# Substitutions in a minibinder against a Nostoc gluconate 2-dehydrogenase subunit 3 family protein

The target is a gluconate 2-dehydrogenase subunit 3 family protein from *Nostoc* sp.

Target sequence: MNFEDWEFDIVTRLVDHILPFRTKEGENFLNRYYNFLGKQDKQVQYAYAYRLDESVGAANFIDNILAREENHHLIDYKICLGQINQILRQRNPYVEPKDVSKELYIDLYNEMATNQVNGWNYQQYQEPRFFLQLLRRHTFTGAFSHPKYGGNVGGTGWAYLSERYTDQNGKTLFDWRRAIEAPLGLNSDYRG

Starting binder sequence: MEKPTREQIKEFIEVLKEEGFSPEDIATISQAAYQYVLEELGLDTDSPEAQEFLNELLDLMEEQLGPEARDILAELIEEYMGIKIKR

Predicted starting complex, target first:
Amino acid sequence: MNFEDWEFDIVTRLVDHILPFRTKEGENFLNRYYNFLGKQDKQVQYAYAYRLDESVGAANFIDNILAREENHHLIDYKICLGQINQILRQRNPYVEPKDVSKELYIDLYNEMATNQVNGWNYQQYQEPRFFLQLLRRHTFTGAFSHPKYGGNVGGTGWAYLSERYTDQNGKTLFDWRRAIEAPLGLNSDYRG
Amino acid sequence: MEKPTREQIKEFIEVLKEEGFSPEDIATISQAAYQYVLEELGLDTDSPEAQEFLNELLDLMEEQLGPEARDILAELIEEYMGIKIKR
């Protein structure tokens, strides 16, 4: 694990902005999916409810790959999360960065997306937009890869895709139903 | 699981476009989908079946999203799955 707790908290907030699960429509999907699981098995319901605050495990996935396949990008995260932390504290001196409003995170994200961040140290890191592109790539990989890699908790990303992208014959690229058993230890490929 | 048909792959990419994902995001999601399908079918990345599926995915990525999206997907597969892709 490469993230300090405060780094992980900030990454989680940014990931929640990138993924569709914290939109109105996404929350409605999660509520339907959570209620469906609860009707199947209470232990399954608890496992998914416990993991929803990790943005389907995408932040945990990112921490894992930065220790391994993506280690050459660990420095991008350490520098950029440090600057994000400083800017959030300066703009919101009475609120810890993990508790800053969604609106203020979106404002900062949009400034970074245009490389026009007030208070950013461009000598230390020239392109906050590049960091967002990297973060988006890692986020989507984590949300939709196999749960055994630490993201896509309970196959929730696959269930989302399956629900929206089933073909006219009722077939999908994803059979997410196998994945929903993993949090109870029924599928050895899951961590849970 | 059965091997995805060309039409299933085409529809998958089209629905992601309709959701408003960028070509780069779609390439990333498609790499994850490719890995998922290989694992579910028990296919090695160097098997003829996996290579045929990959070529079809790359072709459809280019047809629906352009050559830049195809190149991004190819780079992601090379980076995360350790295989080489010819242009």
């Amino acid at each position: 694990m490469n993230f300090e707790d405060w780094e992980f908290d900030i990454v989680t907030r940014l990931v929640d902005h990138i993924l569709p699960f914290r939109t109105k429509e996404g929350e409605n999907f999660l509520n339907r999916y959570y209620n469906f699981l609860g009707k199947q098995d209470k232990q399954v319901q608890y496992a998914y409810a416990y993991r929803l605050d990790e943005s389907v495990g995408a932040a945990n996935f990112i921490d894992n790959i930065l220790a391994r396949e993506e280690n050459h990008h660990l420095i991008d995260y350490k520098i950029c999360l440090g600057q994000i932390n400083q800017i959030l504290r300066q703009r919101n001196p009475y609120v810890e960065p993990k508790d800053v409003s969604k609106e203020l995170y979106i404002d900062l994200y949009n400034e970074m997306a245009t490389n026009q961040v007030n208070g950013w140290n461009y000598q230390q890191y020239q392109e906050p937009r590049f960091f967002l592109q990297l973060l988006r790539r890692h986020t989507f990989t984590g949300a939709f890869s196999h749960p055994k890699y630490g993201g896509n908790v309970g196959g929730t990303g696959w269930a989302y895709l399956s629900e929206r992208y089933t073909d006219q014959n009722g077939k999908t690229l994803f059979d997410w139903r196998r994945a929903i058993e993993a949090p109870l230890g029924l599928n050895s490929d899951y961590r849970g | 699981m059965e091997k995805p048909t060309r039409e299933q792959i085409k529809e998958f990419i089209e629905v992601l476009k309709e959701e408003g994902f960028s070509p780069e995001d779609i390439a990333t999601i498609s790499q994850a989908a490719y890995q998922y399908v290989l694992e579910e079918l028990g296919l090695d990345t160097d098997s003829p079946e996996a290579q045929e599926f990959l070529n079809e995915l790359l072709d459809l990525m280019e047809e629906q999203l352009g050559p830049e999206a195809r190149d991004i997907l190819a780079e992601l597969i090379e980076e995360y799955m350790g295989i080489k892709i010819k242009r």

All structures and binding effects described here are computed, not measured.

## Glu19→Asp + Ala32→Val

This pair is predicted to strengthen binding and becomes the parent, the best design so far. The starting binder cannot be placed reliably on the target. Now its Asp19, in helix 1, forms a salt bridge with target Arg164 and a hydrogen bond to Tyr165, while Val32, in helix 2, rests against target Thr141 and Phe144. Either the acid's pairing or the added nonpolar bulk could account for the gain.

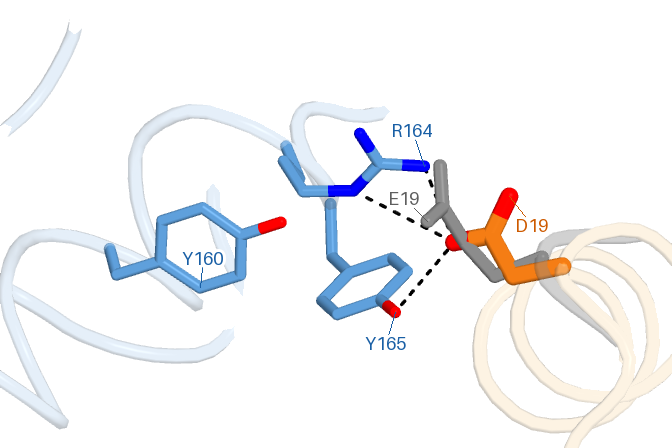
Glu19→Asp beside target Tyr160, Arg164 and Tyr165, with the old side chain gray, the new one orange and target residues blue. The close-ups each come from a single predicted structure, whose polar contacts are dashed; the description keeps to bonds found in a majority of the models.

## Val32→Asn + Tyr36→His

By the model, this design is less likely to bind, and the parent stays. Asn32 keeps contact with target Phe144 but trades Thr141 for Ser145, placing a polar amide against an aromatic ring. His36, in helix 2, still meets target Trp158 and Phe174 but lacks tyrosine's hydrogen bond to the Asp175 backbone. Both changes may contribute.

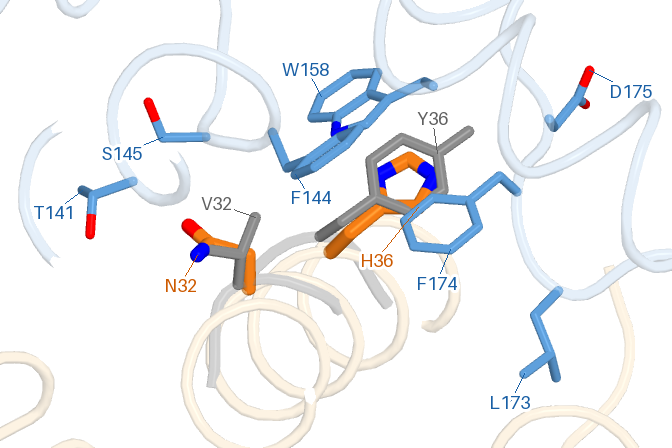
Val32→Asn and Tyr36→His among target Thr141, Phe144, Ser145, Trp158, Phe174 and Asp175.

## Asp19→Pro + Ile29→Gly

These substitutions are predicted to be severely damaging and are dropped. The binder's placement becomes uncertain. Proline cannot reproduce Asp19's bonds to target Arg164 and Tyr165, and glycine removes the helix 2 side chain that lies against target Phe140 and Phe144. Both residues also tend to destabilize helices.

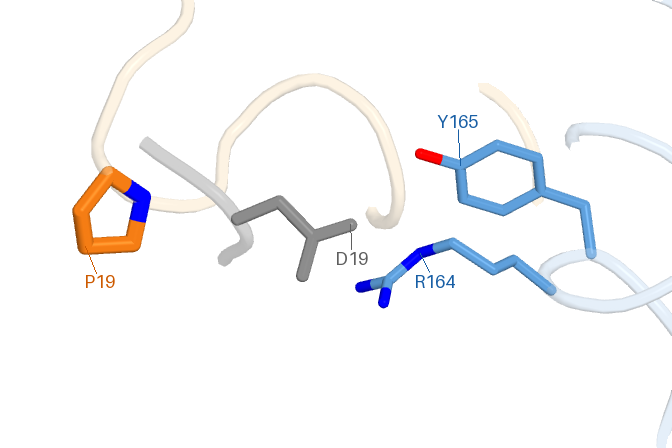
Asp19→Pro, laid onto the parent's pose, near target Arg164 and Tyr165.

## Tyr36→Met + Glu40→Tyr + Tyr80→Trp

The combination is predicted to weaken binding and is not kept. No dependable binding mode emerges. Met36 gives up the ring that meets target Trp158 and Phe174, and Tyr40 removes helix 2's salt bridge to target Arg178. In helix 4, Trp80 replaces a tyrosine that hydrogen-bonds to target Glu70 and Arg137. The three effects cannot be separated.

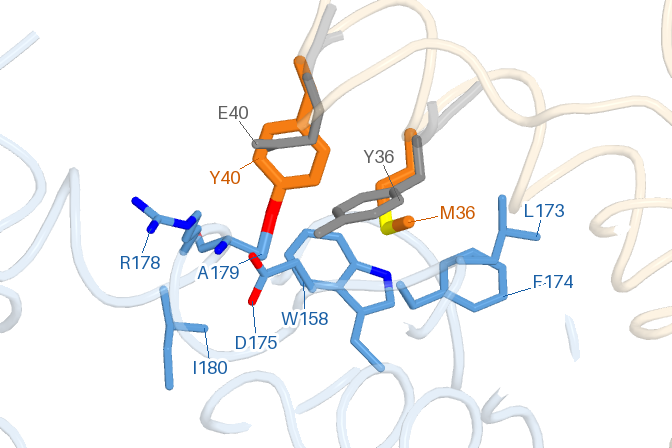
Tyr36→Met and Glu40→Tyr near target Trp158, Phe174, Asp175 and Arg178.

## Tyr36→Thr + Glu39→Pro + Glu79→Gln

This design is much less likely to bind, by the model, so the parent stands. Its position on the target is unresolved. Threonine is probably too short to replace Tyr36 against target Trp158 and Phe174. Glu39 only grazes target His146, but proline there may distort helix 2. Gln79 removes a like charge near target Glu70 from helix 4, though any benefit is hidden.

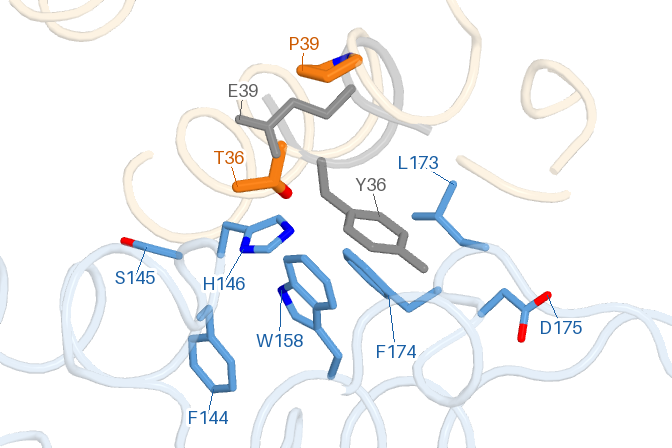
Tyr36→Thr and Glu39→Pro near target His146, Trp158, Phe174 and Asp175.

## Val15→His + Val32→Ile

Both substitutions together are predicted to be tolerated, with no clear gain, and the parent is retained. His15, in helix 1, meets target Tyr165 as valine does, and Ile32 preserves the contacts with target Thr141 and Phe144. Elsewhere, binder Asp19 settles against Tyr165 and binder Glu11 approaches the like-charged target Asp167. Position 32 appears to have room for a slightly larger nonpolar side chain.

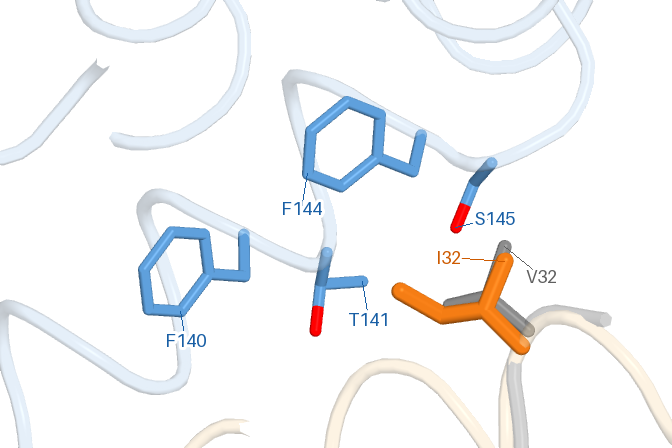
Val32→Ile beside target Phe140, Thr141, Phe144 and Ser145.

## Ala33→Ser + Glu79→Lys + Tyr80→Phe

This set is predicted to be advantageous and becomes the new parent. Lys79 lies along target Glu69 and Glu70 and turns the repulsion with Glu70 into a salt bridge. Phe80 gives up tyrosine's hydrogen bonds but nestles among target Phe61, Ile65, Glu70 and Thr141, a partly nonpolar site that plausibly suits a ring without a hydroxyl.

In helix 2, Ser33 only brushes target Phe174 and Trp176, whereas alanine sits against Phe174. The binder also shifts, drawing its Phe12, Val15 and Leu16 away from target Tyr165. Helix 4 offers the likeliest explanation for the gain, but no substitution is tested alone.

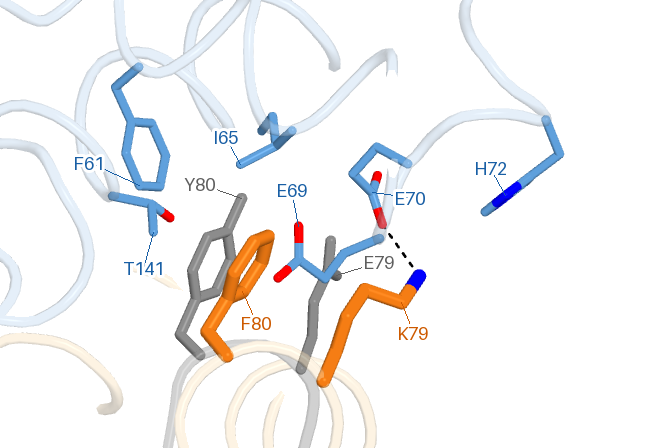
Glu79→Lys and Tyr80→Phe, with the old binder laid onto the new pose, among target Phe61, Ile65, Glu69, Glu70 and Thr141.

## Leu16→Phe + Asp25→Ala + Ile29→Val

Binding is predicted to weaken sharply, and the design is discarded. The model no longer settles on a placement. Ala25 removes helix 2's salt bridge to target Arg136, and Val29 shortens a side chain that rests on target Trp176. Phe16 adds bulk to helix 1 where leucine scarcely reaches Trp176, and may crowd its neighbors.

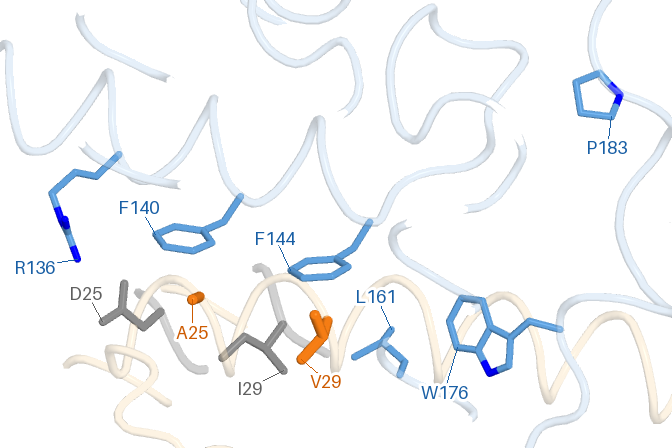
Asp25→Ala and Ile29→Val near target Arg136, Phe140 and Trp176.

## Glu24→Val + Gln31→Met

By the model, this design is far more likely to bind, and it takes over as parent. Both positions are in helix 2. Glu24 has no lasting target contact, whereas Val24 lies against target Arg137. Gln31 only skims target Thr141 and Ser145, whereas Met31 sits firmly on Thr141. Binder Val32 also gains contact with Ser145. Replacing loosely engaged polar groups with nonpolar ones probably seats the helix more snugly.

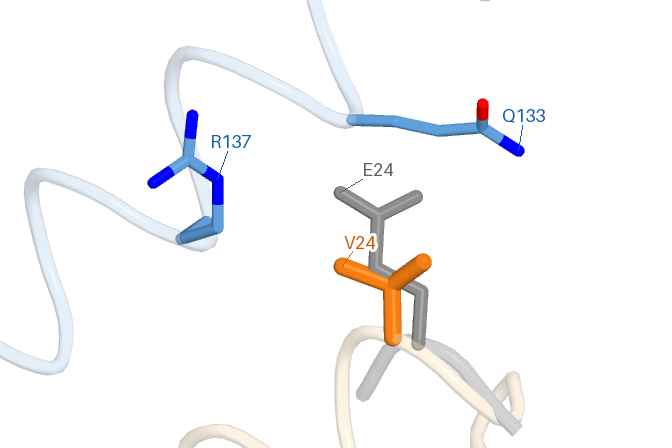
Glu24→Val beside target Gln133 and Arg137.

## Glu11→Asp + Phe21→Asp

The pair is predicted to be highly damaging and is not carried forward. A well-defined complex is lost. Glu11, in helix 1, has no persistent target partner, but Phe21, in the following loop, fits against target Trp176, Arg177, Ile180 and Ala182. Putting a small, charged group in this largely hydrophobic site is the more plausible cause.

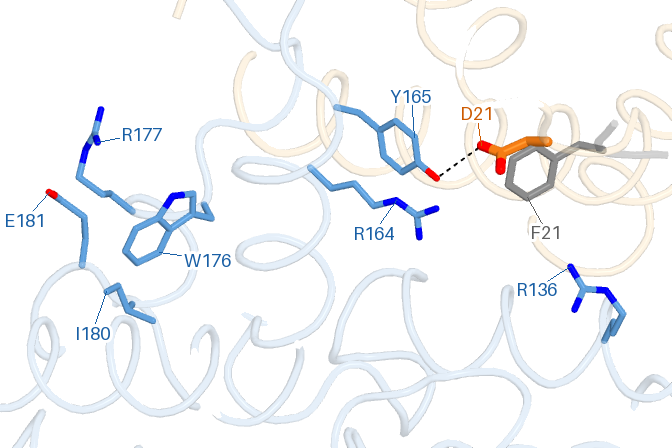
Phe21→Asp near target Trp176, Arg177 and Ile180.

## Met1→Gln + Ile29→Met + Leu76→Gln

These changes are predicted to weaken binding greatly, leaving the parent in place. At the binder's N-terminus, Gln1 loses methionine's contact with target Thr172. Met29 leaves target Phe140 and Trp176 and only grazes Leu161, while Gln76, in helix 4, loosens leucine's hold on target Arg137.

The binder moves, separating its Phe12 from target Leu173 and its Val15 and Asp19 from target Arg177. A new salt bridge from binder Glu39 to target Lys148 apparently cannot offset the lost packing.

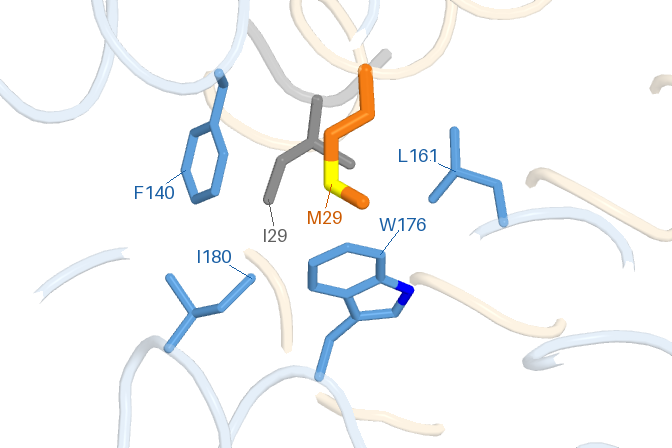
Ile29→Met among target Phe140, Leu161, Trp176 and Ile180.

## Tyr36→Val + Met81→Phe

The model makes binding much less likely with this pair, which is dropped. No reliable arrangement is found. Valine lacks the ring that Tyr36 sets against target Trp158 and Phe174. In helix 4, Phe81 puts a rigid ring where flexible methionine meets target Tyr149. Either could be responsible.

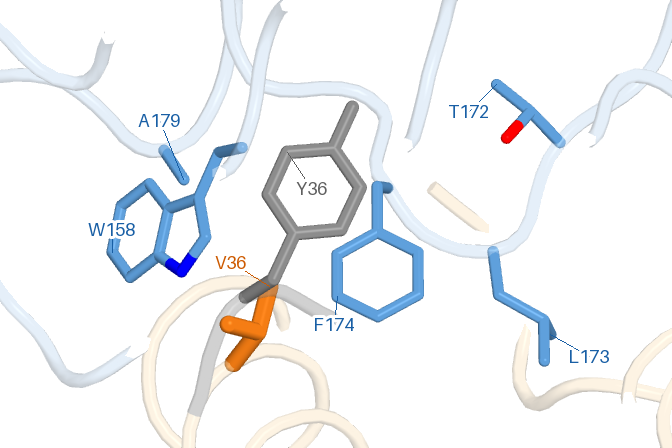
Tyr36→Val near target Trp158, Leu173 and Phe174.

## Glu39→Gln + Met81→Phe

A large loss of binding is predicted, and the parent is unchanged. Gln39 keeps the hydrogen bond to target His146 but loses glutamate's close fit against His146 and Trp158. Phe81 finds no stable partner in place of target Tyr149.

The binder shifts, and its Val15, Asp19 and Phe21 leave target Arg177. Instead, Asp19 pairs with target Arg164, Phe21 meets target Phe140, and binder Phe12 meets target Phe174. Both designs containing Phe81 fare poorly, suggesting a misfit there, although neither isolates it.

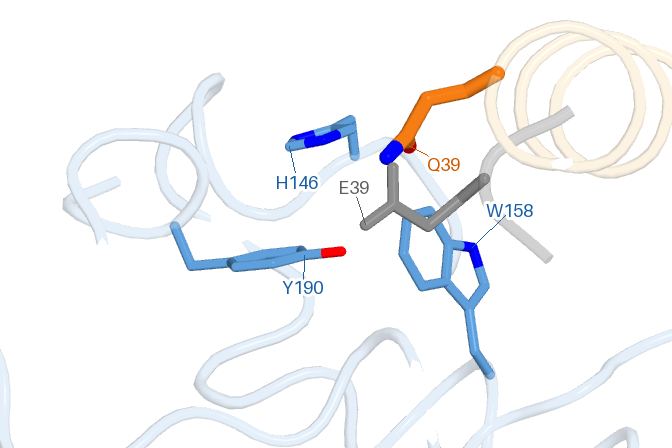
Glu39→Gln beside target His146, Trp158 and Tyr190.

## Gln35→Val + Tyr36→His

This design is predicted to be strongly damaging to binding and is set aside. In helix 2, Gln35 lies against target Ser145, His146 and Tyr149 and hydrogen-bonds to the His146 backbone. The shorter, nonpolar Val35 keeps none of this. His36 still meets target Trp158 and Phe174, so position 35 shows the clearer loss, though the earlier His36 design also falls short.

Binder Val15, Asp19 and Phe21 again move off target Arg177. Val15 and Asp19 turn to target Arg164, and Asp19 also hydrogen-bonds to target Tyr160.

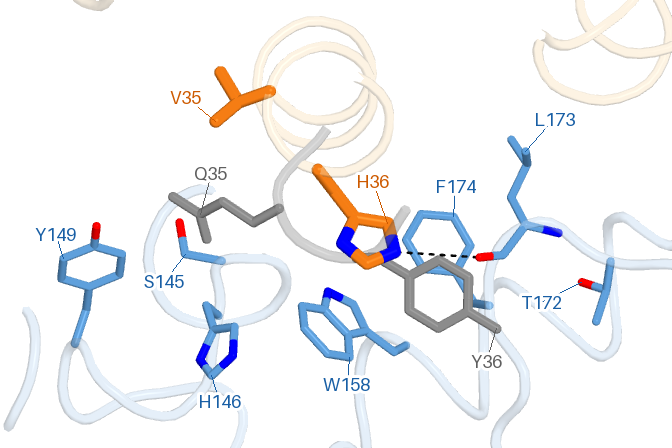
Gln35→Val and Tyr36→His among target Ser145, His146, Tyr149, Trp158 and Phe174.

## Ile9→Lys + Phe80→Met

Predicted binding falls steeply, and the parent is kept. Lys9, in helix 1, loses isoleucine's faint contact with target Leu173. Met80 leaves target Ile65 and Glu70 and only brushes Thr141, suggesting that it fills this site less well than phenylalanine. As the binder shifts, its Ser33 gains contact with target Phe174, but Met31 leaves Thr141, and Val15 and Phe21 leave target Arg177.

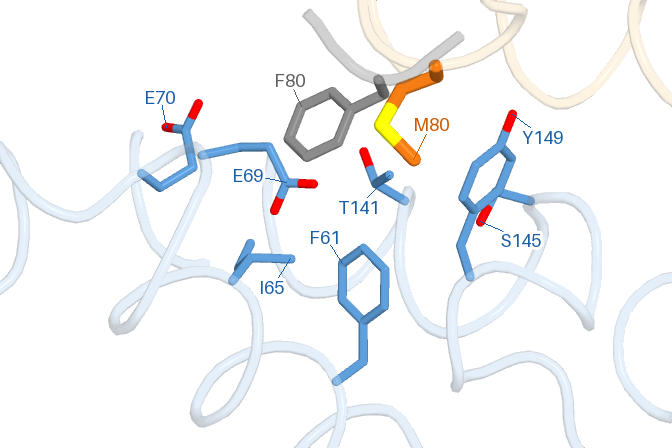
Phe80→Met among target Phe61, Ile65, Glu70 and Thr141.

## The final design

The best design carries Glu19→Asp + Glu24→Val + Gln31→Met + Ala32→Val + Ala33→Ser + Glu79→Lys + Tyr80→Phe. It is predicted to be far more likely to bind than the start, and its interface is modelled with confidence.

Final binder sequence: MEKPTREQIKEFIEVLKEDGFSPVDIATISMVSYQYVLEELGLDTDSPEAQEFLNELLDLMEEQLGPEARDILAELIEKFMGIKIKR

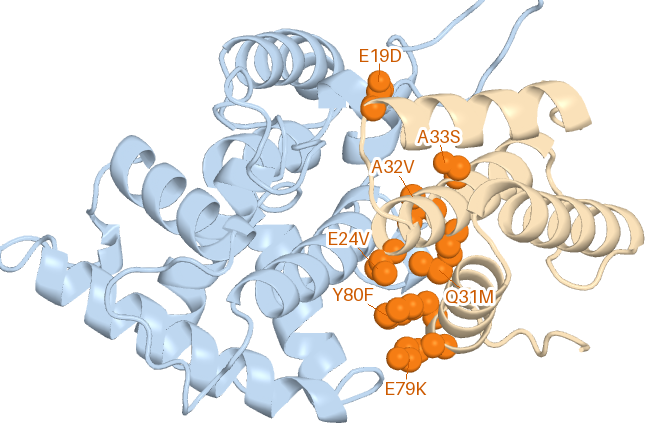
The final complex, with the target pale blue, the binder pale orange and side chains that differ from the start as orange spheres.

## What the predictions favor

Because substitutions come in groups, individual preferences are inferences. The predictions favor a largely nonpolar face on binder helix 2: Val24 against target Arg137, Ile29 against Phe140 and Trp176, Met31 against Thr141, and valine at 32 against Phe144, with isoleucine tolerated in an earlier pose. Aromatic binder residues surround it, with Phe21 at target Trp176 and Ile180, Tyr36 at Trp158 and Phe174, and Phe80 at Ile65 and Thr141. Binder Leu76 and Met81 add packing against target Arg137 and Tyr149.

Polar binder residues are favored where they have specific partners. Asp19 pairs with target Arg177, Asp25 with Arg136 and Lys79 with Glu70, while Gln35 and Glu39 hydrogen-bond to His146.

The predictions disfavor designs that put proline or glycine in the contacting helices, polar groups at binder positions 21, 32 or 76, or phenylalanine at 81. They also argue against replacing Ile29, Gln35, Tyr36 or Phe80 with the alternatives tried, and against shifts that pull helix 1 and its following loop away from target Arg177.